The starting design is a 78-residue minibinder set against a DUF3088 family protein from Hellea sp. All structures and binding outcomes described here come from computation, not from measurement.

Target sequence: MNIRSNTITYKDQLFLLPNDFFDNGRQEYCPECAEMWGIINYFPIIKPSLQIIYTSIEKPRKKLVDMIGYENQNCPTLILSNKSPIYQNCGLLSVNGYNFLNNVRDIGRYYSHRFGTSYPRGA

Starting design: QSARQEIVRYLQRKIAEAERVIAEAGENPRSARRSLERLARAFEGIRDLVELLELEEVTLEAADEYYARVRETLRALQ

Computed backbone of the complex, before any changes:
């Protein structure tokens, strides 16, 4: 029996849309999610700290809603584990006891503080 | 494992960066202080990651040495 969650509580949860999806009558991709993959590719130190979770384009995006509410269904969203450090001026939001970042630039800035990766330009 | 290799390679880069910033600190002390503060946080974050991932094979001796040197240099620049 393997019903137990595979959630790794010490890793941050990065919610992304799939690489592409059908919407607006065509195959599309999420530009910010693509940029997030660019950041991970540029700075491979980040990926071991992450549990990557794909959610559908359709709403409600159940896992996000259950954790941080209906108002916070954007992708990319990074929900920090309770073991992860907190830094000022990173755009951190809090709902239901979860700390999270809801856009690619704030996520990039967070890892610039945590691992010393390059800052997003214009940050 | 892939995570281990990426972490080791990244630590080596941060150690080299720390060595350079320490060696050049007298030229631009204000800029050096900012760089050393960022490096100290990075060493702390990477060490915490190694511990969280329980990567027993990752040797932290050199990283811990350079972290200490970064902290010492920061004190000297105060």
């Amino acid at each position: 029996m393997n019903i137990r969650s595979n959630t790794i509580t010490y890793k941050d949860q990065l919610f992304l849309l799939p690489n592409d999806f059908f919407d607006n009558g065509r195959q599309e991709y999420c530009p910010e999610c693509a940029e997030m993959w660019g950041i991970i590719n540029y700075f491979p130190i980040i990926k071991p700290s992450l549990q990557i979770i794909y959610t559908s384009i359709e709403k409600p995006r159940k896992k996000l809603v259950d954790m941080i509410g209906y108002e916070n269904q954007n992708c990319p969203t990074l929900i920090l584990s309770n073991k992860s450090p907190i830094y000022q001026n990173c755009g951190l939001l809090s709902v239901n006891g979860y700390n999270f970042l809801n856009n690619v630039r704030d996520i990039g800035r967070y890892y610039s503080h945590r691992f010393g990766t390059s800052y997003p330009r214009g940050a | 494992q892939s995570a281990r290799q990426e972490i080791v390679r990244y630590l080596q880069r941060k150690i080299a960066e720390a060595e350079r910033v320490i060696a050049e600190a007298g030229e631009n002390p204000r800029s050096a202080r900012r760089s050393l503060e960022r490096l100290a946080r990075a060493f702390e974050g990477i060490r915490d990651l190694v511990e969280l991932l329980e990567l027993e094979e990752v040797t932290l001796e050199a990283a811990d040495e350079y972290y200490a040197r970064v902290r010492e240099t920061l004190r000297a620049l105060q």

In the binder's first helix, Ala3, Glu6 and Ile7 rest on target Pro48, Pro44 and Ile45, respectively. Binder Tyr10 packs against target Ile45 and Phe115 and hydrogen-bonds to the backbone from Phe115 to Thr117, while binder Lys14 bonds to the backbone of target Gly116.

In the second helix, Arg38 hydrogen-bonds to target Thr117 and Tyr119, and Arg41 lies against target Tyr87. Binder Ala42 and Leu49 meet target Phe115, with Leu49 also touching target Ser49. Binder Leu52 and Leu53 cover the target's own Tyr10.

Each mutant is built from and compared with the reference, the best design up to that point. All edits are in the binder.

## Mutant 1

Changing arginine 38 to histidine and leucine 49 to asparagine is predicted to be tolerated, with no real gain, so the reference stays. His38 gives up the hydrogen bonds to target Thr117 and Tyr119 and only grazes that loop. Asn49 keeps the contact with target Phe115 and adds hydrogen bonds to Arg114. The binder shifts, and its Tyr10 loses some backbone bonds while its Ile7 gains packing. Gains and losses may roughly cancel.

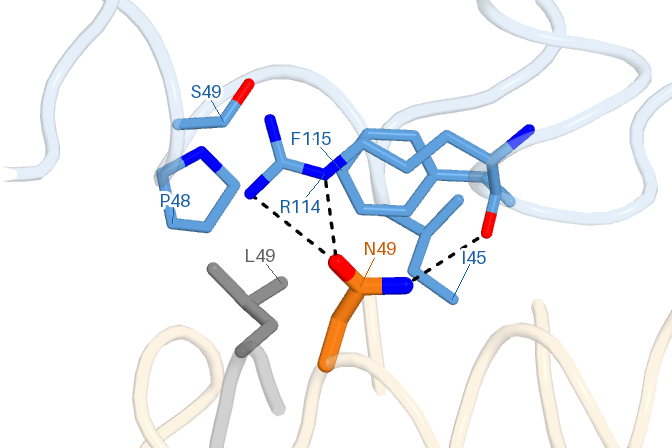
Leucine 49 to asparagine near target Arg114 and Phe115, with the old side chain gray, the new one orange and target residues blue. Here and below, any dashes link polar atoms that lie close in one sampled model; the text counts only contacts that most of the models share.

## Mutant 2

Arginine 38 to aspartate with arginine 41 to histidine underperforms badly in silico and is dropped. The arginines reached target Thr117, Tyr119 and Tyr87. Shorter side chains may fail to span those distances, but the mutant has no reliable placement from which to read new contacts.

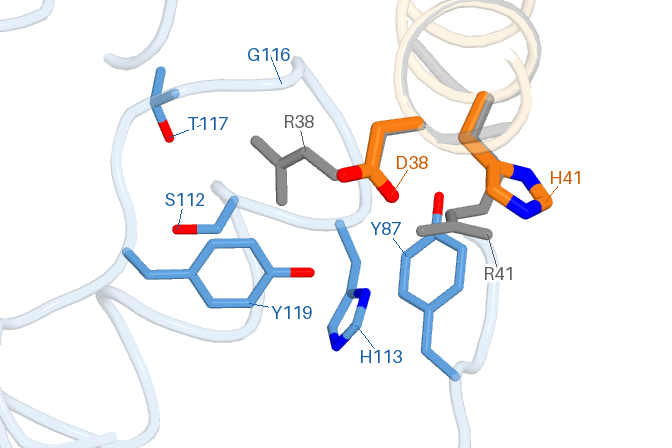
Arginine 38 to aspartate and arginine 41 to histidine, overlaid on the earlier pose near target Tyr87, Thr117 and Tyr119.

## Mutant 3

Tyrosine 10 to leucine, paired with leucine 52 to arginine, is predicted to be highly damaging. Leucine lacks the ring and hydroxyl that served target Ile45 and the Phe115 to Thr117 backbone, and arginine brings a charge to a nonpolar contact with target Tyr10. Either could explain why the binder no longer docks convincingly.

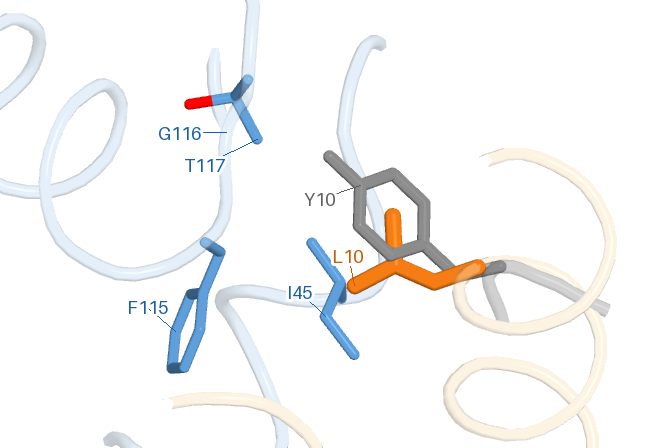
Tyrosine 10 to leucine, overlaid on the earlier pose beside target Ile45, Phe115, Gly116 and Thr117.

## Mutant 4

Arginine 38 to tyrosine and arginine 41 to leucine are together expected to hurt severely. The position of the binder becomes uncertain, so nothing can be said of what replaces the contacts with target Thr117, Tyr119 and Tyr87. Since mutant 1 tolerates losing Arg38, suspicion falls partly on the loss of Arg41.

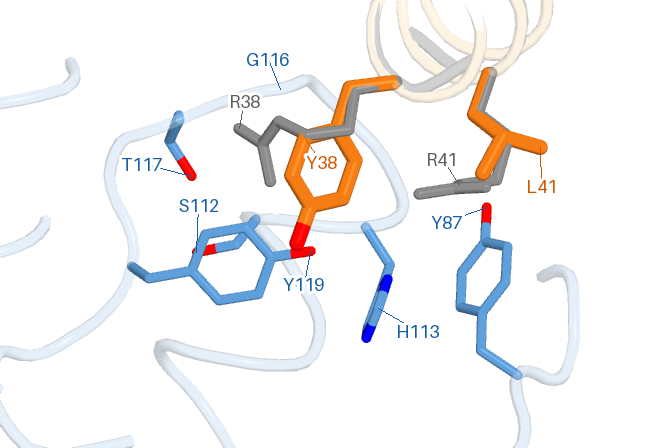
Arginine 38 to tyrosine and arginine 41 to leucine, overlaid on the earlier pose near target Tyr87, Thr117 and Tyr119.

## Mutant 5

Glutamate 24 to threonine with glutamate 44 to arginine outperforms the starting design in silico and becomes the reference. Neither position, in the first and second helix respectively, touches the target consistently before or after. Elsewhere, binder Arg41 gains a bond to the backbone of target Ser112 and packs on His113, and binder Arg38 settles against Gly116. Binder Tyr10 and Lys14 lose backbone bonds to that loop. The benefit is presumably indirect, perhaps through the reduced negative charge.

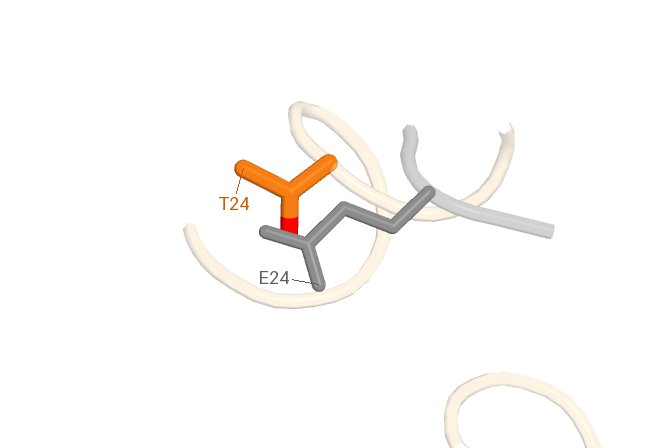
Glutamate 24 to threonine, with no target residue near enough to be drawn.

## Mutant 6

The single edit of arginine 38 to glutamine is predicted to be advantageous and is carried into the reference. The arginine was hydrogen-bonded to the backbone of target Gly116, whereas the glutamine only brushes the loop from Gly116 to Tyr119. Binder Arg41 also loses its bond to target Ser112. These contacts do not explain the gain, but a positive charge at position 38 appears unnecessary.

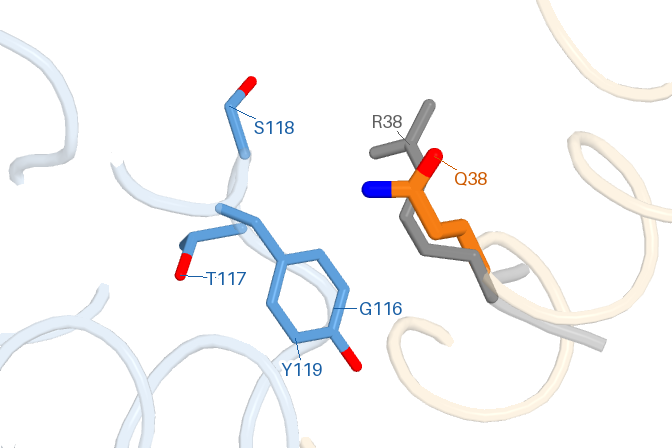
Arginine 38 to glutamine beside target Gly116, Thr117, Ser118 and Tyr119.

## Mutant 7

Glutamate 6 to methionine plus leucine 49 to tryptophan falls far below the reference in silico. Met6 lies on target Pro48 instead of Pro44. Trp49 keeps the leucine's contacts with target Ile45, Ser49 and Phe115 and extends to Tyr10 and Pro48, while binder Leu52 loses touch with target Lys83. The large ring may crowd the site, although the methionine could also be responsible.

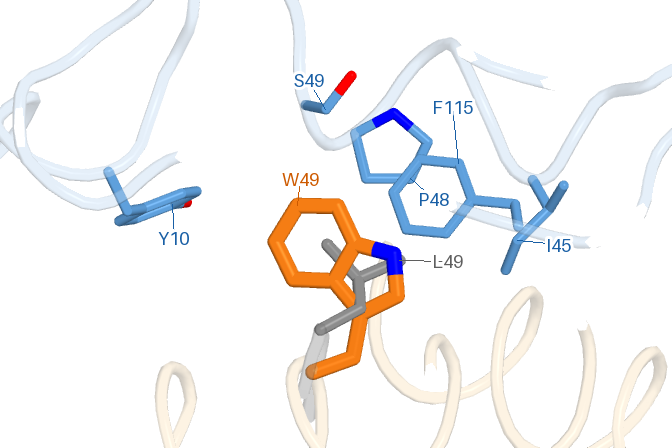
Leucine 49 to tryptophan among target Tyr10, Ile45, Pro48, Ser49 and Phe115.

## Mutant 8

Combining tyrosine 10 to tryptophan with leucine 52 to arginine is expected to hurt greatly. Tryptophan remains aromatic but lacks the hydroxyl suited to bonding with the backbone of target Phe115. Arginine replaces a leucine lying on target Tyr10 and Lys83, where the lysine might repel it. No dependable pose emerges to test either idea.

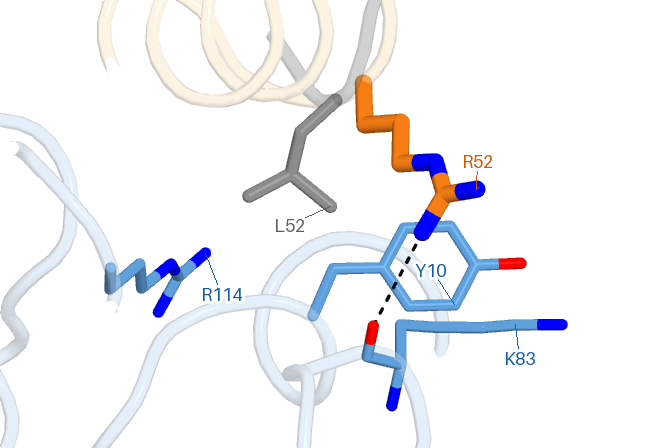
Leucine 52 to arginine near target Tyr10, Lys83 and Arg114.

## Mutant 9

Leucine 52 to methionine and leucine 53 to glutamine are predicted to be strongly damaging as a pair. Met52 still meets target Tyr10 but no longer Lys83. Gln53 leaves that tyrosine and just skims target Pro48. The aromatic ring thus loses part of its nonpolar cover, a plausible cause of the decline.

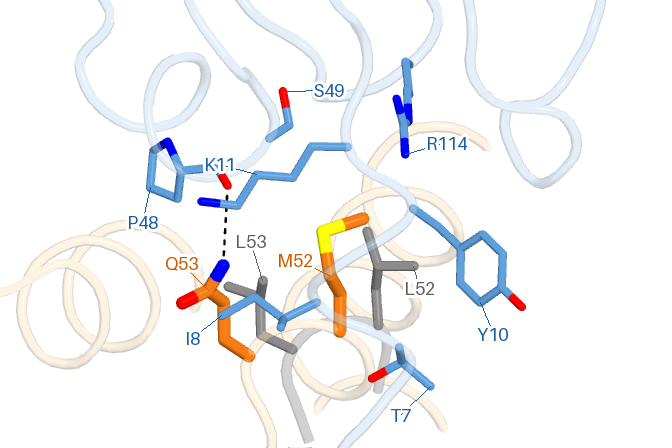
Leucine 52 to methionine and leucine 53 to glutamine near target Tyr10, Lys11 and Pro48.

## Mutant 10

With lysine 14 to proline and arginine 41 to leucine, the design underperforms by a wide margin in silico. Lys14 had only a marginal contact with target Gly116, but proline in mid-helix removes a backbone hydrogen bond and may kink the binder. The other edit removes the arginine resting on target His113. The mutant cannot be placed with confidence.

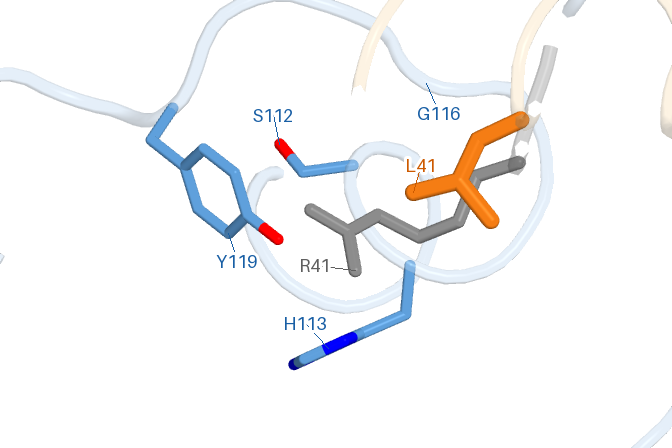
Arginine 41 to leucine near target Ser112, His113, Gly116 and Tyr119.

## Mutant 11

Isoleucine 7 to leucine alongside leucine 52 to lysine is predicted to be very damaging, and the binding mode is left unresolved. The first edit preserves nonpolar character but reshapes the side chain that sat on target Ile45. The second again trades the leucine on target Tyr10 and Lys83 for a positive charge, as in mutants 3 and 8.

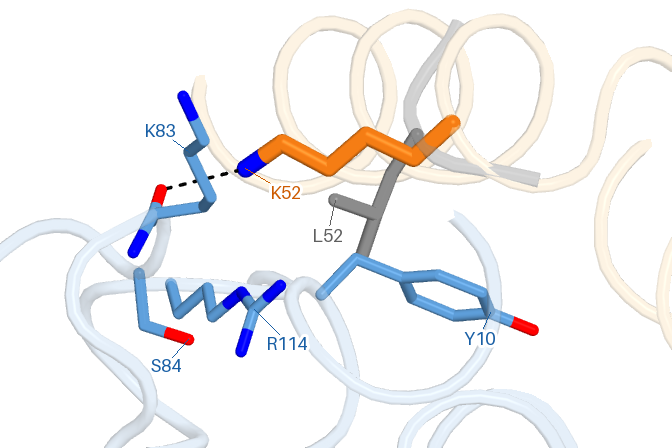
Leucine 52 to lysine near target Tyr10, Lys83 and Arg114.

## Mutant 12

Glutamate 6 to proline with leucine 52 to valine is expected to hurt substantially. Pro6 retains the contact with target Pro44, though it may strain the first helix. Val52 loses target Tyr10 and Lys83 and scarcely reaches Pro48, and the binder moves on the target. Being nonpolar may not be enough at position 52 without leucine's length and shape.

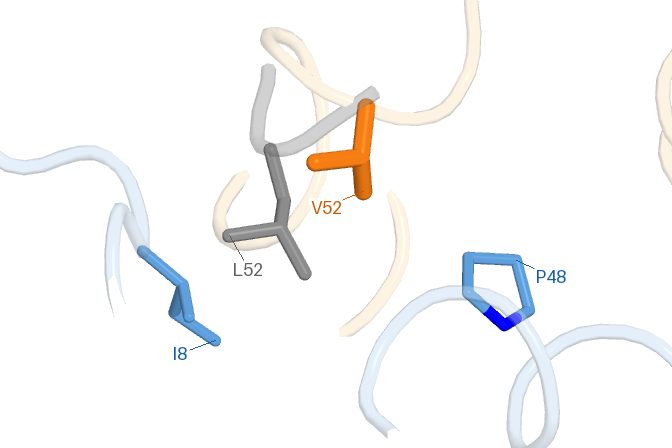
Leucine 52 to valine near target Ile8 and Pro48, with the old binder overlaid on the new pose.

## Mutant 13

Isoleucine 7 to valine and alanine 42 to arginine together underperform heavily in silico. Valine offers less surface to target Ile45. Ala42 sat just within reach of target Phe115 and Gly116, where there may be too little room for arginine. Without a trustworthy pose, both explanations remain conjecture.

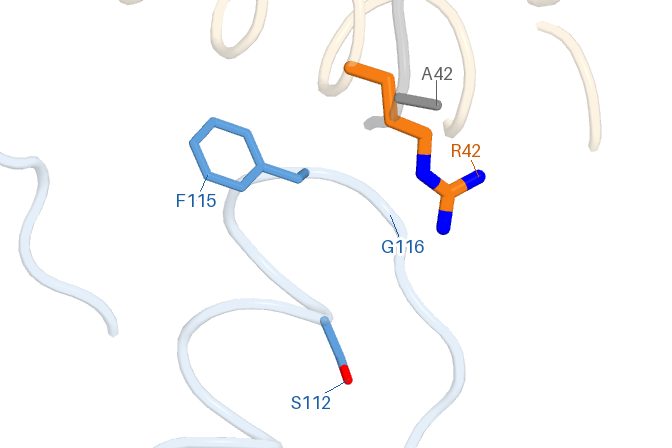
Alanine 42 to arginine beside target Ser112, Phe115 and Gly116.

## Mutant 14

Alanine 3 to aspartate with arginine 13 to glutamate is expected to help, and this mutant becomes the reference. Asp3 rests on target Pro48 as the alanine did, and position 13 still has no stable target contact. Binder Glu6, however, now packs on target Ile45 and hydrogen-bonds to its backbone. Aspartate near the start of a helix can stabilize it, which may seat Glu6 better, but the two edits are not tested separately.

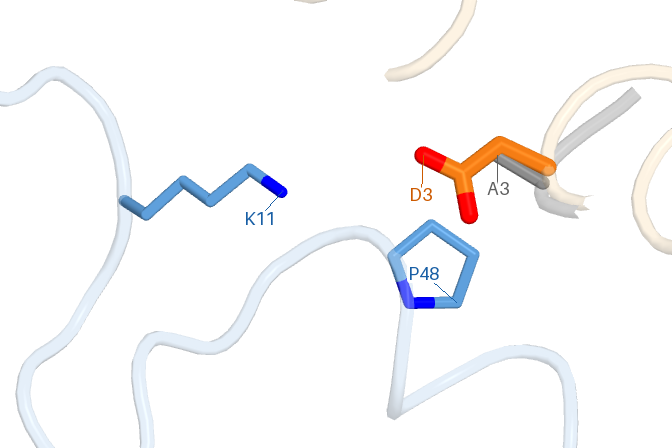
Alanine 3 to aspartate near target Lys11 and Pro48.

## Mutant 15

Isoleucine 7 to phenylalanine plus leucine 49 to glutamine is predicted to be severely damaging. Both original residues packed on target Ile45, with Leu49 also covering Ser49 and Phe115, and the mutant finds no credible pose. Because mutant 1 accommodates a polar residue at position 49, polarity alone is an incomplete explanation. The bulky ring at position 7 may contribute.

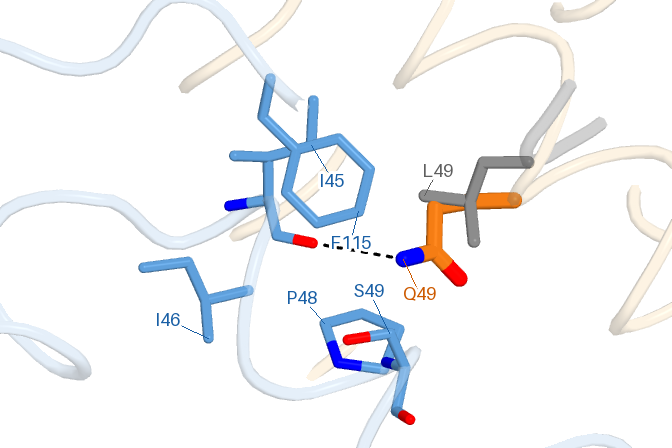
Leucine 49 to glutamine among target Ile45, Pro48, Ser49 and Phe115.

## Mutant 16

Tyrosine 10 to leucine with arginine 41 to asparagine greatly underperforms the reference in silico. Leu10 packs on target Pro44 and Ile45 but loses the bond to the Phe115 backbone. Asn41 exchanges packing on target His113 for glancing contacts nearby, and binder Glu6 loses its hold on target Pro44 and Ile45. A new salt bridge from binder Asp3 to target Lys11, with added packing by binder Ile7 and Ile46, apparently cannot compensate.

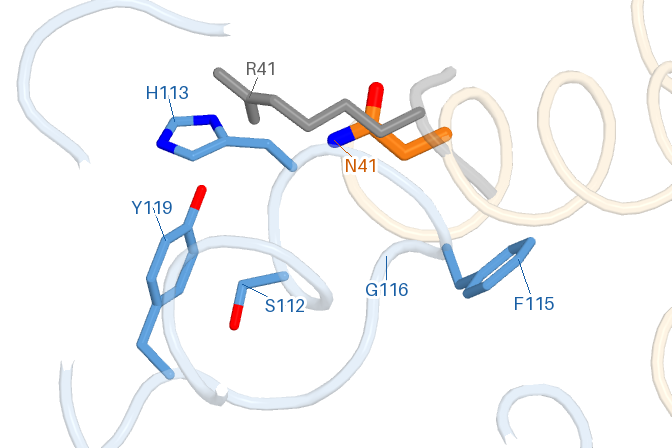
Arginine 41 to asparagine near target Ser112, His113, Phe115 and Gly116.

## The resulting design

Mutant 14 is the best design overall, with a confidently modelled interface, and it far outperforms the start in silico. It carries alanine 3 to aspartate, arginine 13 to glutamate, glutamate 24 to threonine, arginine 38 to glutamine and glutamate 44 to arginine.

Final design: QSDRQEIVRYLQEKIAEAERVIATAGENPRSARRSLEQLARAFRGIRDLVELLELEEVTLEAADEYYARVRETLRALQ

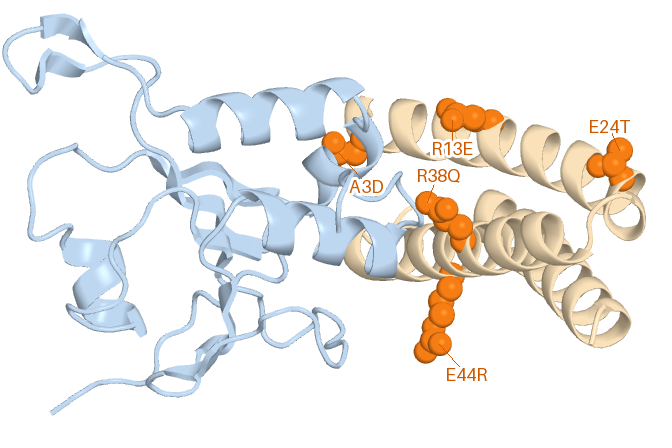
The whole final complex, with the target pale blue, the binder pale orange and the side chains that differ from the start as orange spheres.

The predictions favor a binder that covers target Ile45, Phe115 and Tyr10 with medium-sized nonpolar side chains: isoleucine at position 7 and leucines at 49, 52 and 53. Position 49 has some latitude, since a mutant whose asparagine bonds to target Arg114 is tolerated. Tyrosine suits binder position 10, pairing a ring against target Ile45 with a hydrogen bond to the Phe115 backbone.

Polar residues complete the modelled interface. Binder Asp3 rests on target Pro48, Glu6 bonds to the backbone of target Ile45, and the long side chain of Arg41 lies on target His113. Neutral glutamine is preferred to arginine at position 38, and in the final model it bonds to the backbone of target Gly116 and Thr117.

The predictions disfavor replacing binder Ile7, Tyr10, Arg41 or Leu52, since every mutant that does so fares much worse. They also argue against proline in the first helix, bulky residues at 42 or 49, and positive charge at 52. Each of these warnings rests on paired edits, so the share of any single edit remains uncertain.